# Tuning a minibinder against a Dietzia acetyltransferase

The target is a GCN5-related N-acetyltransferase from Dietzia: MAAMVLRVDSSRNRRARSEGAVDVTGESTLDTGAGGHTSDLLPGSCARDPAVTNTVGMRTRHVSTVIHRSPAEVYVVASDHTTLASWASGLATAEAAVDGDSLIVDSPMGRVTVRFVPKNDFGILDHEVTLPDGNTVYNPLRVVPHPDGAEVIMSVRQLTDDDDAFEHDAATVAADLNRLKGLLEADRPPLPSSAPGLALPADIRVAGPSDAASLGRLLHAFNTEFDCPTPSPAEAAGRFERLLGREDVLAVVARLTHGREAGTDVGFAFLTLRPTPYWDGPLAQLEDLYVRPDLRAAGVGTAMLDRSVSEARRRGCEEMLINVDADDLGARRFYERHGFSDVDPDTGSGMRCYLRGLRAVGGSPGEVRSPVSR

The starting binder has 66 residues: MWELTKISAQYDMDDGVYVVAYFYENPDTGKIGLSLEQYTPDEFRELKENDDEFREYLTPREVLDA

Structure prediction before any mutation:
């Protein structure tokens, strides 16, 4: 397990390089605003003869792509009017004017207006394009659930009997949806490591054997919260007293500095530092990171993680591992925000942690499993 | 090199979290980058109330209060 993760470590600061490698404007296809697919219909279509407009037998094509993100993740990006130019048509200006729910785009045919339906919880991004002559075109655009994430579907209408213009519009939409997919599936830029801008209510320090009683209590509280088997506070304290004297472990503790509870220990991190043949120095494994529930929005978890990373670096660690259950969405968000990844950056493959019980007897439940792996 | 330009948020009814997109621009290349995060309602409220940078770049309230 560790060896597979360590191959990833050869890419010093890989998340930052991945962010720099993302080309969200890489498709140099036709320049269309907000799916501006009606612009190709203007030259050959006019209202001079009512019998020529809105002709019978015009086609619709549903152009779609599957994006490996949740529908909400896709919608929050796709509904942002200020970023439409980054994926929808590659507008030559990096910015179109925004007026409420409208986007004003300069085109070869003049200024067009794009007006979206109000933002909603149903994945609806339908919009209306108003051409310089005042004619409007309605474009259905939807984000729907898909087993592999989300599916984005745009309906392209053939508004004239010009089949080449219709095929061009459909191809432009397909290219735009691929750019949106690329933007959403790319590795993200590094976030600043700062938590939300609250004053930190706690001091963060490296724990010593004198902190064993607090760590025992906090470990018990952690496992109790997750309904996991746990040593008693006293049993855990005894183990921490022995563990914290070792050079191959590291613990960090958070203590409140203000208010009625000043002096109370409210969180901890526990790490093991193990040998690796891939560099001179250990590999850090984050075993536990716990903050008392009422303090989780106050930046204490971030501060403990930052302190742990800083201390691990000082001790010669070049990578830090964490095992997170796939269904623990909160923990996954936290670690991903702080630069951890569950994919191999060289191959893009998901990384797996596999567990095998080694006890000789019966395999009695409720003993011997790391709380992190639950 | 990456500069924060916009923060957008959407509530995800299925998972009961706010989904937040941080938009970045690389001024040297003009490329746009994303960072996606999820927050509990309490975490999101805390960011909205107490983080000046989050508020500065956050989208209009109408999207966030739906």
């Amino acid at each position: 397990m560790a060896a597979m993760v360590l191959r990833v470590d050869s890419s010093r600061n890989r998340r930052a390089r991945s962010e720099g490698a993302v080309d969200v404007t890489g498709e140099s296809t036709l320049d269309t605003g907000a799916g501006g697919h009606t612009s190709d219909l203007l030259p050959g279509s006019c209202a001079r003869d009512p019998a020529v407009t809105n002709t019978v037998g015009m086609r619709t094509r549903h152009v779609s792509t599957v994006i490996h993100r949740s529908p909400a993740e896709v919608y929050v990006v796709a509904s942002d009017h200020t970023t439409l130019a980054s994926w929808a048509s590659g507008l030559a200006t990096a910015e179109a004017a925004v007026d409420g729910d409208s986007l004003i785009v300069d085109s070869p045919m003049g200024r067009v207006t794009v007006r979206f339906v109000p933002k909603n919880d149903f994945g609806i991004l339908d919009h209306e394009v108003t051409l310089p002559d005042g004619n409007t075109v309605y474009n259905p655009l939807r984000v729907v659930p898909h087993p592999d994430g989300a599916e984005v579907i745009m309906s392209v209408r053939q508004l004239t009997d010009d089949d080449d213009a219709f095929e061009h519009d459909a191809a432009t939409v397909a290219a735009d949806l691929n750019r949106l997919k690329g933007l959403l599936e790319a590795d993200r830029p590094p976030l600043p490591s700062s938590a939300p801008g609250l004053a930190l209510p706690a001091d963060i320090r490296v724990a010593g054997p004198s902190d064993a009683a607090s760590l025992g209590r906090l470990l018990h509280a952690f496992n109790t919260e997750f309904d996991c088997p746990t040593p008693s506070p006293a049993e855990a304290a005894g183990r921490f007293e022995r563990l914290l004297g070792r050079e191959d472990v590291l613990a960090v503790v958070a203590r409140l500095t203000h208010g009625r509870e000043a002096g109370t220990d409210v969180g901890f991190a526990f790490l093991t530092l193990r040998p690796t043949p891939y560099w001179d120095g250990p590999l850090a494994q984050l075993e536990d990171l716990y903050v008392r529930p009422d303090l989780r929005a106050a930046g204490v978890g971030t501060a403990m993680l930052d302190r742990s990373v800083s201390e691990a670096r000082r001790r010669g660690c070049e990578e830090m591992l964490i095992n997170v259950d796939a269904d623990d969405l909160g923990a996954r968000r936290f670690y991903e925000r702080h630069g951890f990844s569950d994919v191999d950056p060289d191959t893009g493959s998901g990384m797996r942690c596999y567990l095998r019980g080694l006890r000789a007897v019966g395999g009695s439940p409720g003993e011997v499993r790391s709380p992190v792996s639950r | 090199m990456w500069e924060l330009t916009k923060i957008s948020a959407q509530y995800d009814m299925d998972d009961g979290v706010y989904v937040v997109a941080y938009f970045y621009e690389n001024p040297d290349t003009g490329k746009i980058g994303l960072s996606l995060e999820q927050y509990t309602p309490d975490e999101f409220r805390e960011l909205k109330e107490n983080d000046d940078e989050f508020r500065e770049y956050l989208t209009p309230r109408e999207v966030l209060d739906a």

The site centers on target helix residues A72, E73, V76, V77, L183 and L184, bordered by loops carrying D80, K119 to D121, and R188 to L198. The binder lays three strands across this surface, and its third strand also reaches target R333 and R337. All structures here are computed, so every effect on binding is a prediction, not a measurement.

Each round modifies the best design so far, called the incumbent.

## Round 1: Q38M and E46R

Binder Q38 rests against target R333, and binder E46 against target L198. Replacing both is predicted to leave binding about the same, so the starting design stays.

M38 now lies against target G330, while R46 hydrogen-bonds to the backbone of target D294. Binder E37 loses target L191. The pair may simply trade contacts for others of similar value.

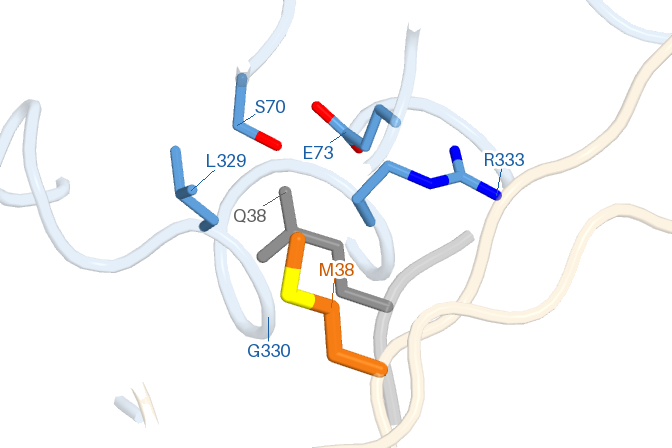
Q38M near target S70, E73, L329, G330 and R333, with the old side chain gray, the new one orange and target residues blue. Only one of the repeated predictions is pictured each time, with dashes for its possible hydrogen bonds; the text counts only contacts that most of the models share.

## Round 2: Y24W

Binder Y24, on the second strand, lies against target P189 and L191. Tryptophan brings no clear predicted gain and is not kept.

The pose shifts, and W24 holds target P189 while exchanging L191 for P192. Aromatic rings pair well with proline, and either ring seems adequate here.

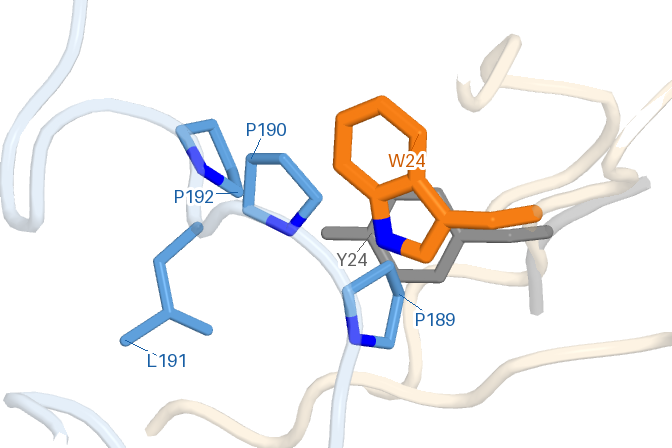
Y24W beside target P189, P190, L191 and P192.

## Round 3: A9E and E37M

Binder A9, on the first strand, grazes target V76, while binder E37, on the third, contacts target L191 and R337. Predicted binding is essentially unchanged, and neither substitution carries forward.

E9 makes a backbone hydrogen bond to target K119, and M37 retains only target R337. As the binder moves, its E46 and D51 lose contacts with target P196 to L198, perhaps offsetting the new bond.

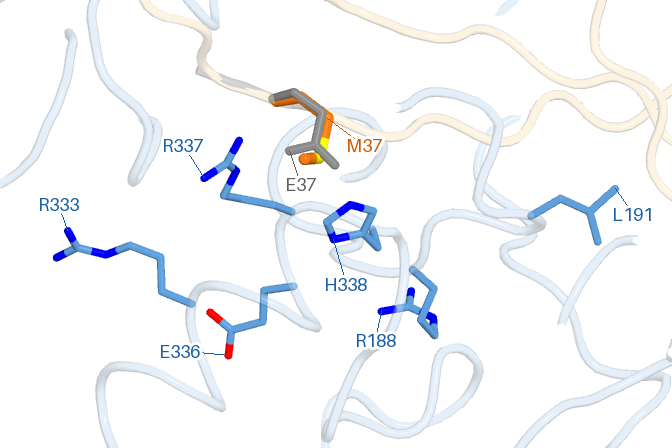
E37M among target R188, L191, R333, E336, R337 and H338.

## Round 4: A66V

The binder's last residue, A66, has no consistent contact with the target. Valine is predicted to bind about as well, leaving the incumbent in place.

V66 finds no partner either. In a shifted pose, binder Y39 gains target L198 while binder S35 and E37 lose target L191, apparently an even trade.

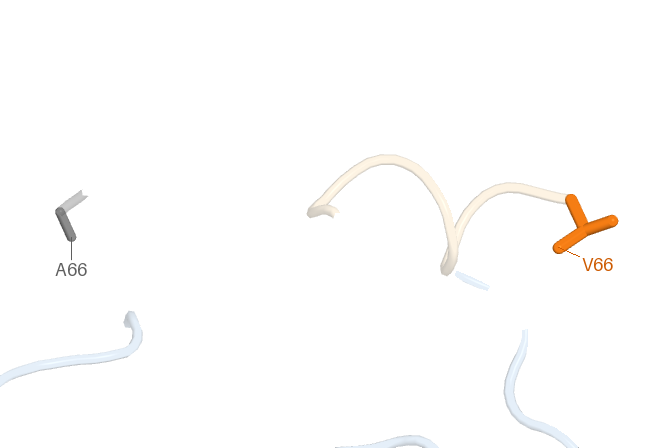
A66V, with the old binder overlaid on the new pose and no target residue close enough to draw.

## Round 5: V63Y

Binder V63 sits in the third helix without a lasting target contact. The predicted effect of tyrosine is neutral, and it is set aside.

Y63 only brushes target K119, while the pose moves and binder E37 loses target L191. The ring probably buries too little surface to matter.

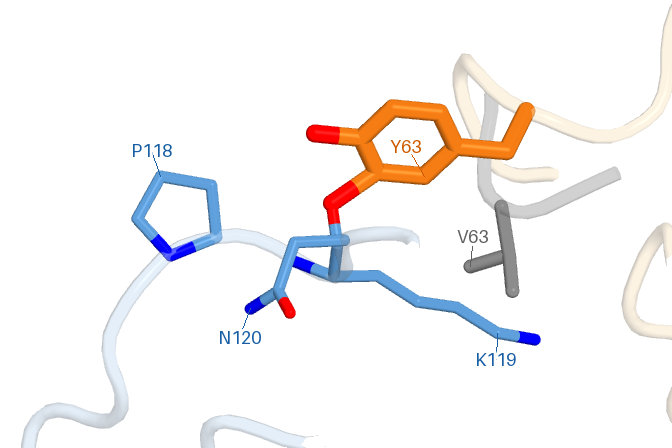
V63Y near target P118, K119 and N120.

## Round 6: A66I

Isoleucine now replaces the binder's unengaged terminal alanine. This is predicted neither to stabilize nor to destabilize the complex, so A66 stays.

I66 makes no regular contact, and binder Y24, S35 and E37 slip off target L191. As with valine, extra hydrophobic bulk seems to have nothing to settle against.

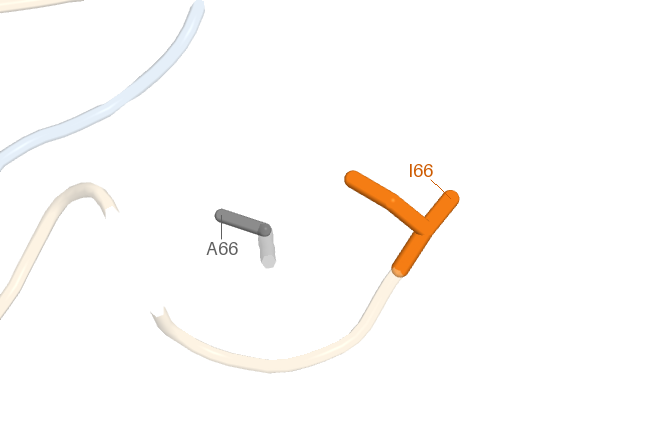
A66I, with the old binder superimposed on the new pose and no target residue within drawing range.

## Round 7: L34I

On the third strand, binder L34 nestles against target V77, L183 and L184. Its isomer leaves predicted binding roughly level and is not adopted.

I34 keeps target V77 and L183 but not L184, and the shifted binder sheds contacts with target L191, P196 and L198. This hydrophobic patch appears to tolerate either branching pattern.

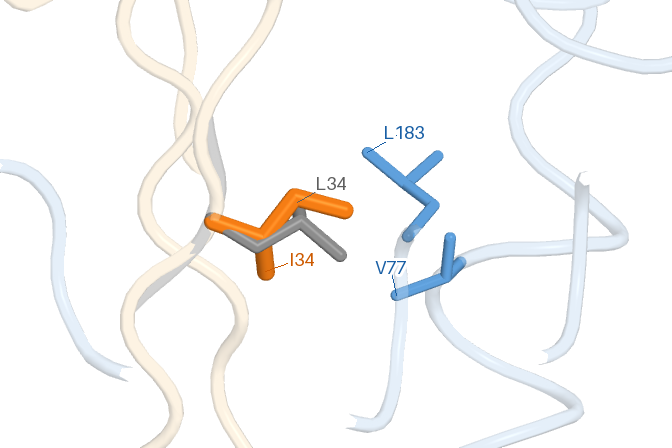
L34I against target V77 and L183, with the old binder overlaid on the new pose.

## Round 8: A9K and V19E

Binder A9 skims target V76, and binder V19, on the second strand, sits against target A72 and E73. Together the substitutions are predicted to impair binding, and both are dropped.

K9 makes only glancing contact with target V76 and K119. E19 meets target V76 but lies close to the negative charge of target E73. The pose shifts, and the losses include the hydrogen bond from binder Q10 to target D121. Repulsion at E19 is a plausible cause, although neither substitution is tested alone.

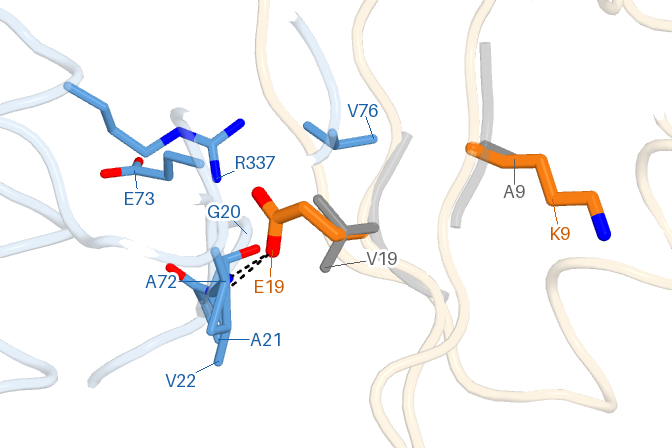
V19E and A9K, with the old binder overlaid on the new pose and target residues including A72, E73, V76 and R337.

## Round 9: Q38D

Binder Q38, which leans on target R333, becomes a shorter, acidic residue. The design is predicted to bind better and becomes the incumbent.

D38 forms salt bridges with target R333 and R337. In the adjusted pose, binder D12 also pairs with target R333, and binder Y39 and E43 reach target L198, though some contacts with target L191 and P196 disappear. Charge complementarity probably explains the gain, since neither glutamine nor the earlier methionine can offer it.

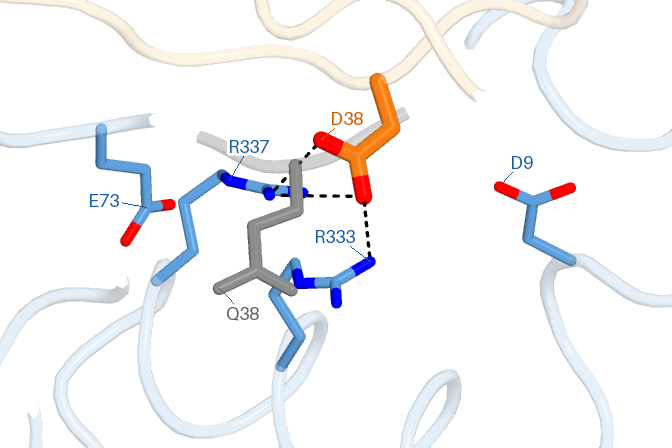
Q38D with target D9, E73, R333 and R337.

## Round 10: R61V

In the incumbent, R61 on the binder's third helix rests against target K119. Valine produces a large predicted loss, so arginine stays.

V61 has no persistent target contact. Binder M13, L36 and L47 also lose target D121, R337 and G197, respectively. The long arginine may help seat the whole binder, whereas valine lacks its reach and is less suited to a helix.

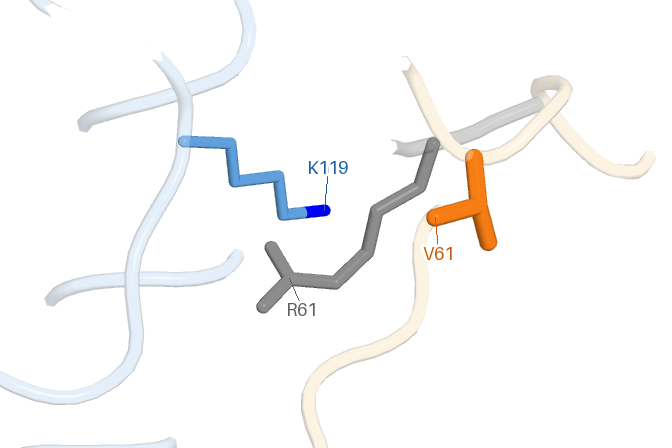
R61V beside target K119.

## Round 11: E46F

Binder E46, in the first helix, now only grazes target L198. Phenylalanine is predicted to destabilize the complex and is discarded.

F46 engages that leucine no more closely, while binder L36, Y39 and L47 lose target R337, L198 and G197, respectively. The rigid ring may disturb its neighbors in a way that the flexible, polar arginine of round 1 does not.

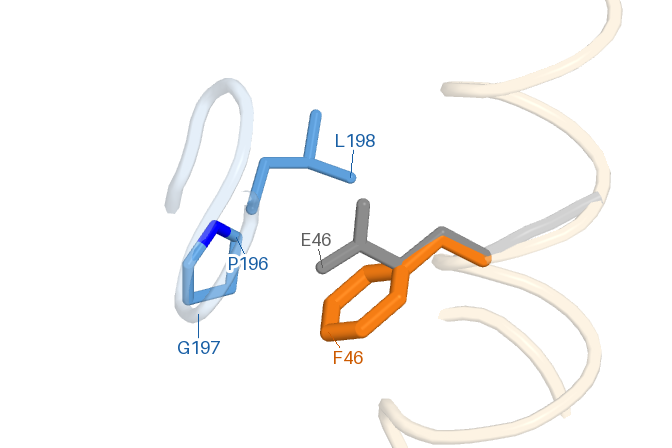
E46F near target P196, G197 and L198, with the old binder laid over the new pose.

## Round 12: S8Q

Binder S8, on the first strand, hydrogen-bonds to target D80. With glutamine the design is predicted to bind worse, and the incumbent stands.

Q8 preserves the hydrogen bond and also presses against target D80, so the contacts do not explain the loss.

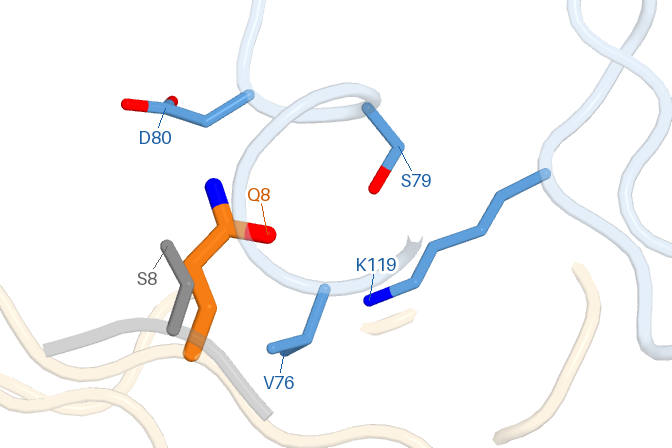
S8Q with target V76, S79, D80 and K119.

## Round 13: M13R and K48R

Binder M13, in a loop, touches target D121, while binder K48, in the first helix, has no regular target partner. The pair is predicted to improve binding, and both join Q38D in the incumbent.

R13 forms a salt bridge with target D121, and R48 remains unengaged. Binder E62 gains a backbone hydrogen bond to target K119, and binder L64 meets target D121. Against that, binder Q10 loses target A72 and its bond to D121, and binder A21 loses target V76. The salt bridge is a plausible contributor, but the substitutions' effects cannot be separated.

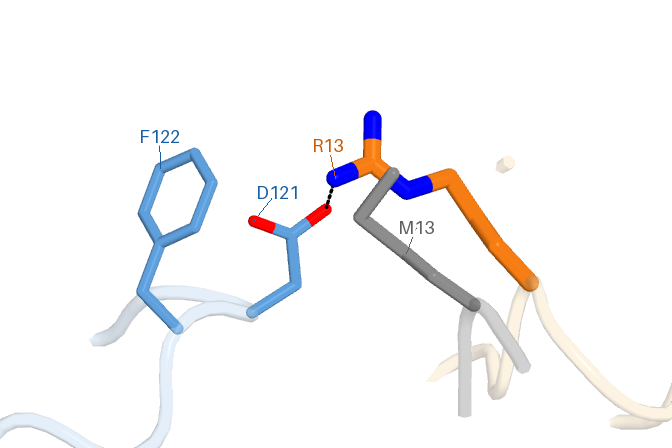
M13R beside target D121 and F122.

## Round 14: S8R

Binder S8, still hydrogen-bonded to target D80, now becomes arginine. The result is a predicted gain, and the substitution is kept.

R8 lies against target D80 and forms a salt bridge with it. Binder K6 gains a hydrogen bond to target T83, and binder Q10 recovers target A72 and D121. Binder R13 loses its salt bridge, while binder Y22 and F23 give up packing against target P196 and D80, respectively. Given glutamine's predicted loss, positive charge probably matters more here than length alone.

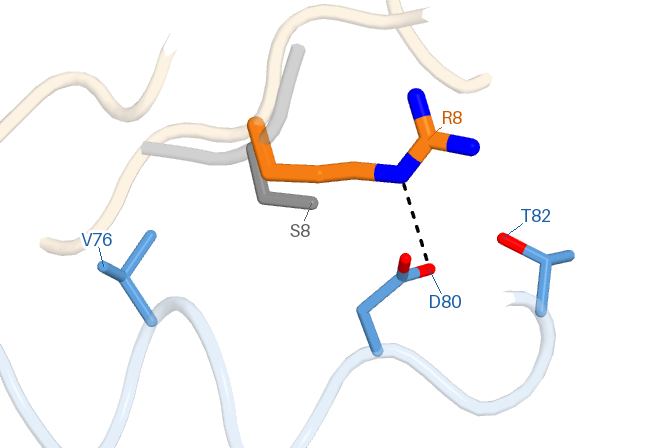
S8R with target V76, D80 and T82.

## The final design and what this target wants

The best design carries Q38D, M13R, K48R and S8R, and is predicted to bind far better than the start, with a confidently modeled interface: MWELTKIRAQYDRDDGVYVVAYFYENPDTGKIGLSLEDYTPDEFRELRENDDEFREYLTPREVLDA

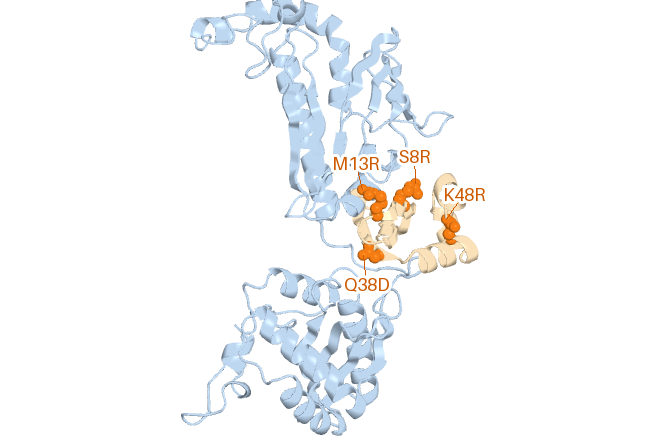
The final complex, with the target pale blue, the binder pale orange and side chains that differ from the start as orange spheres.

The predictions favor a hydrophobic strand face over the target's helices. Binder V19 covers target A72 and E73, binder F23 covers target V77 and T83, and binder L34 meets target V77, L183 and L184, with isoleucine tolerated. Binder aromatics suit the proline-rich loop, with W2 and Y24 on target P189, and F54 and Y57 on target P196.

Around that core, the models favor complementary polar groups: binder K6 and R8 at target D80, binder Q10 and R13 at target D121, and binder E37 and E62 at target R188 and K119, respectively. Aspartate is favored at binder position 38, with a caveat: in the final model its salt bridges are absent and it sits near the like-charged target E73.

The predictions argue against valine at binder position 61, glutamine at 8, phenylalanine at 46, and lysine at 9 combined with glutamate at 19. Extra bulk at binder positions 63 and 66 offers no expected benefit.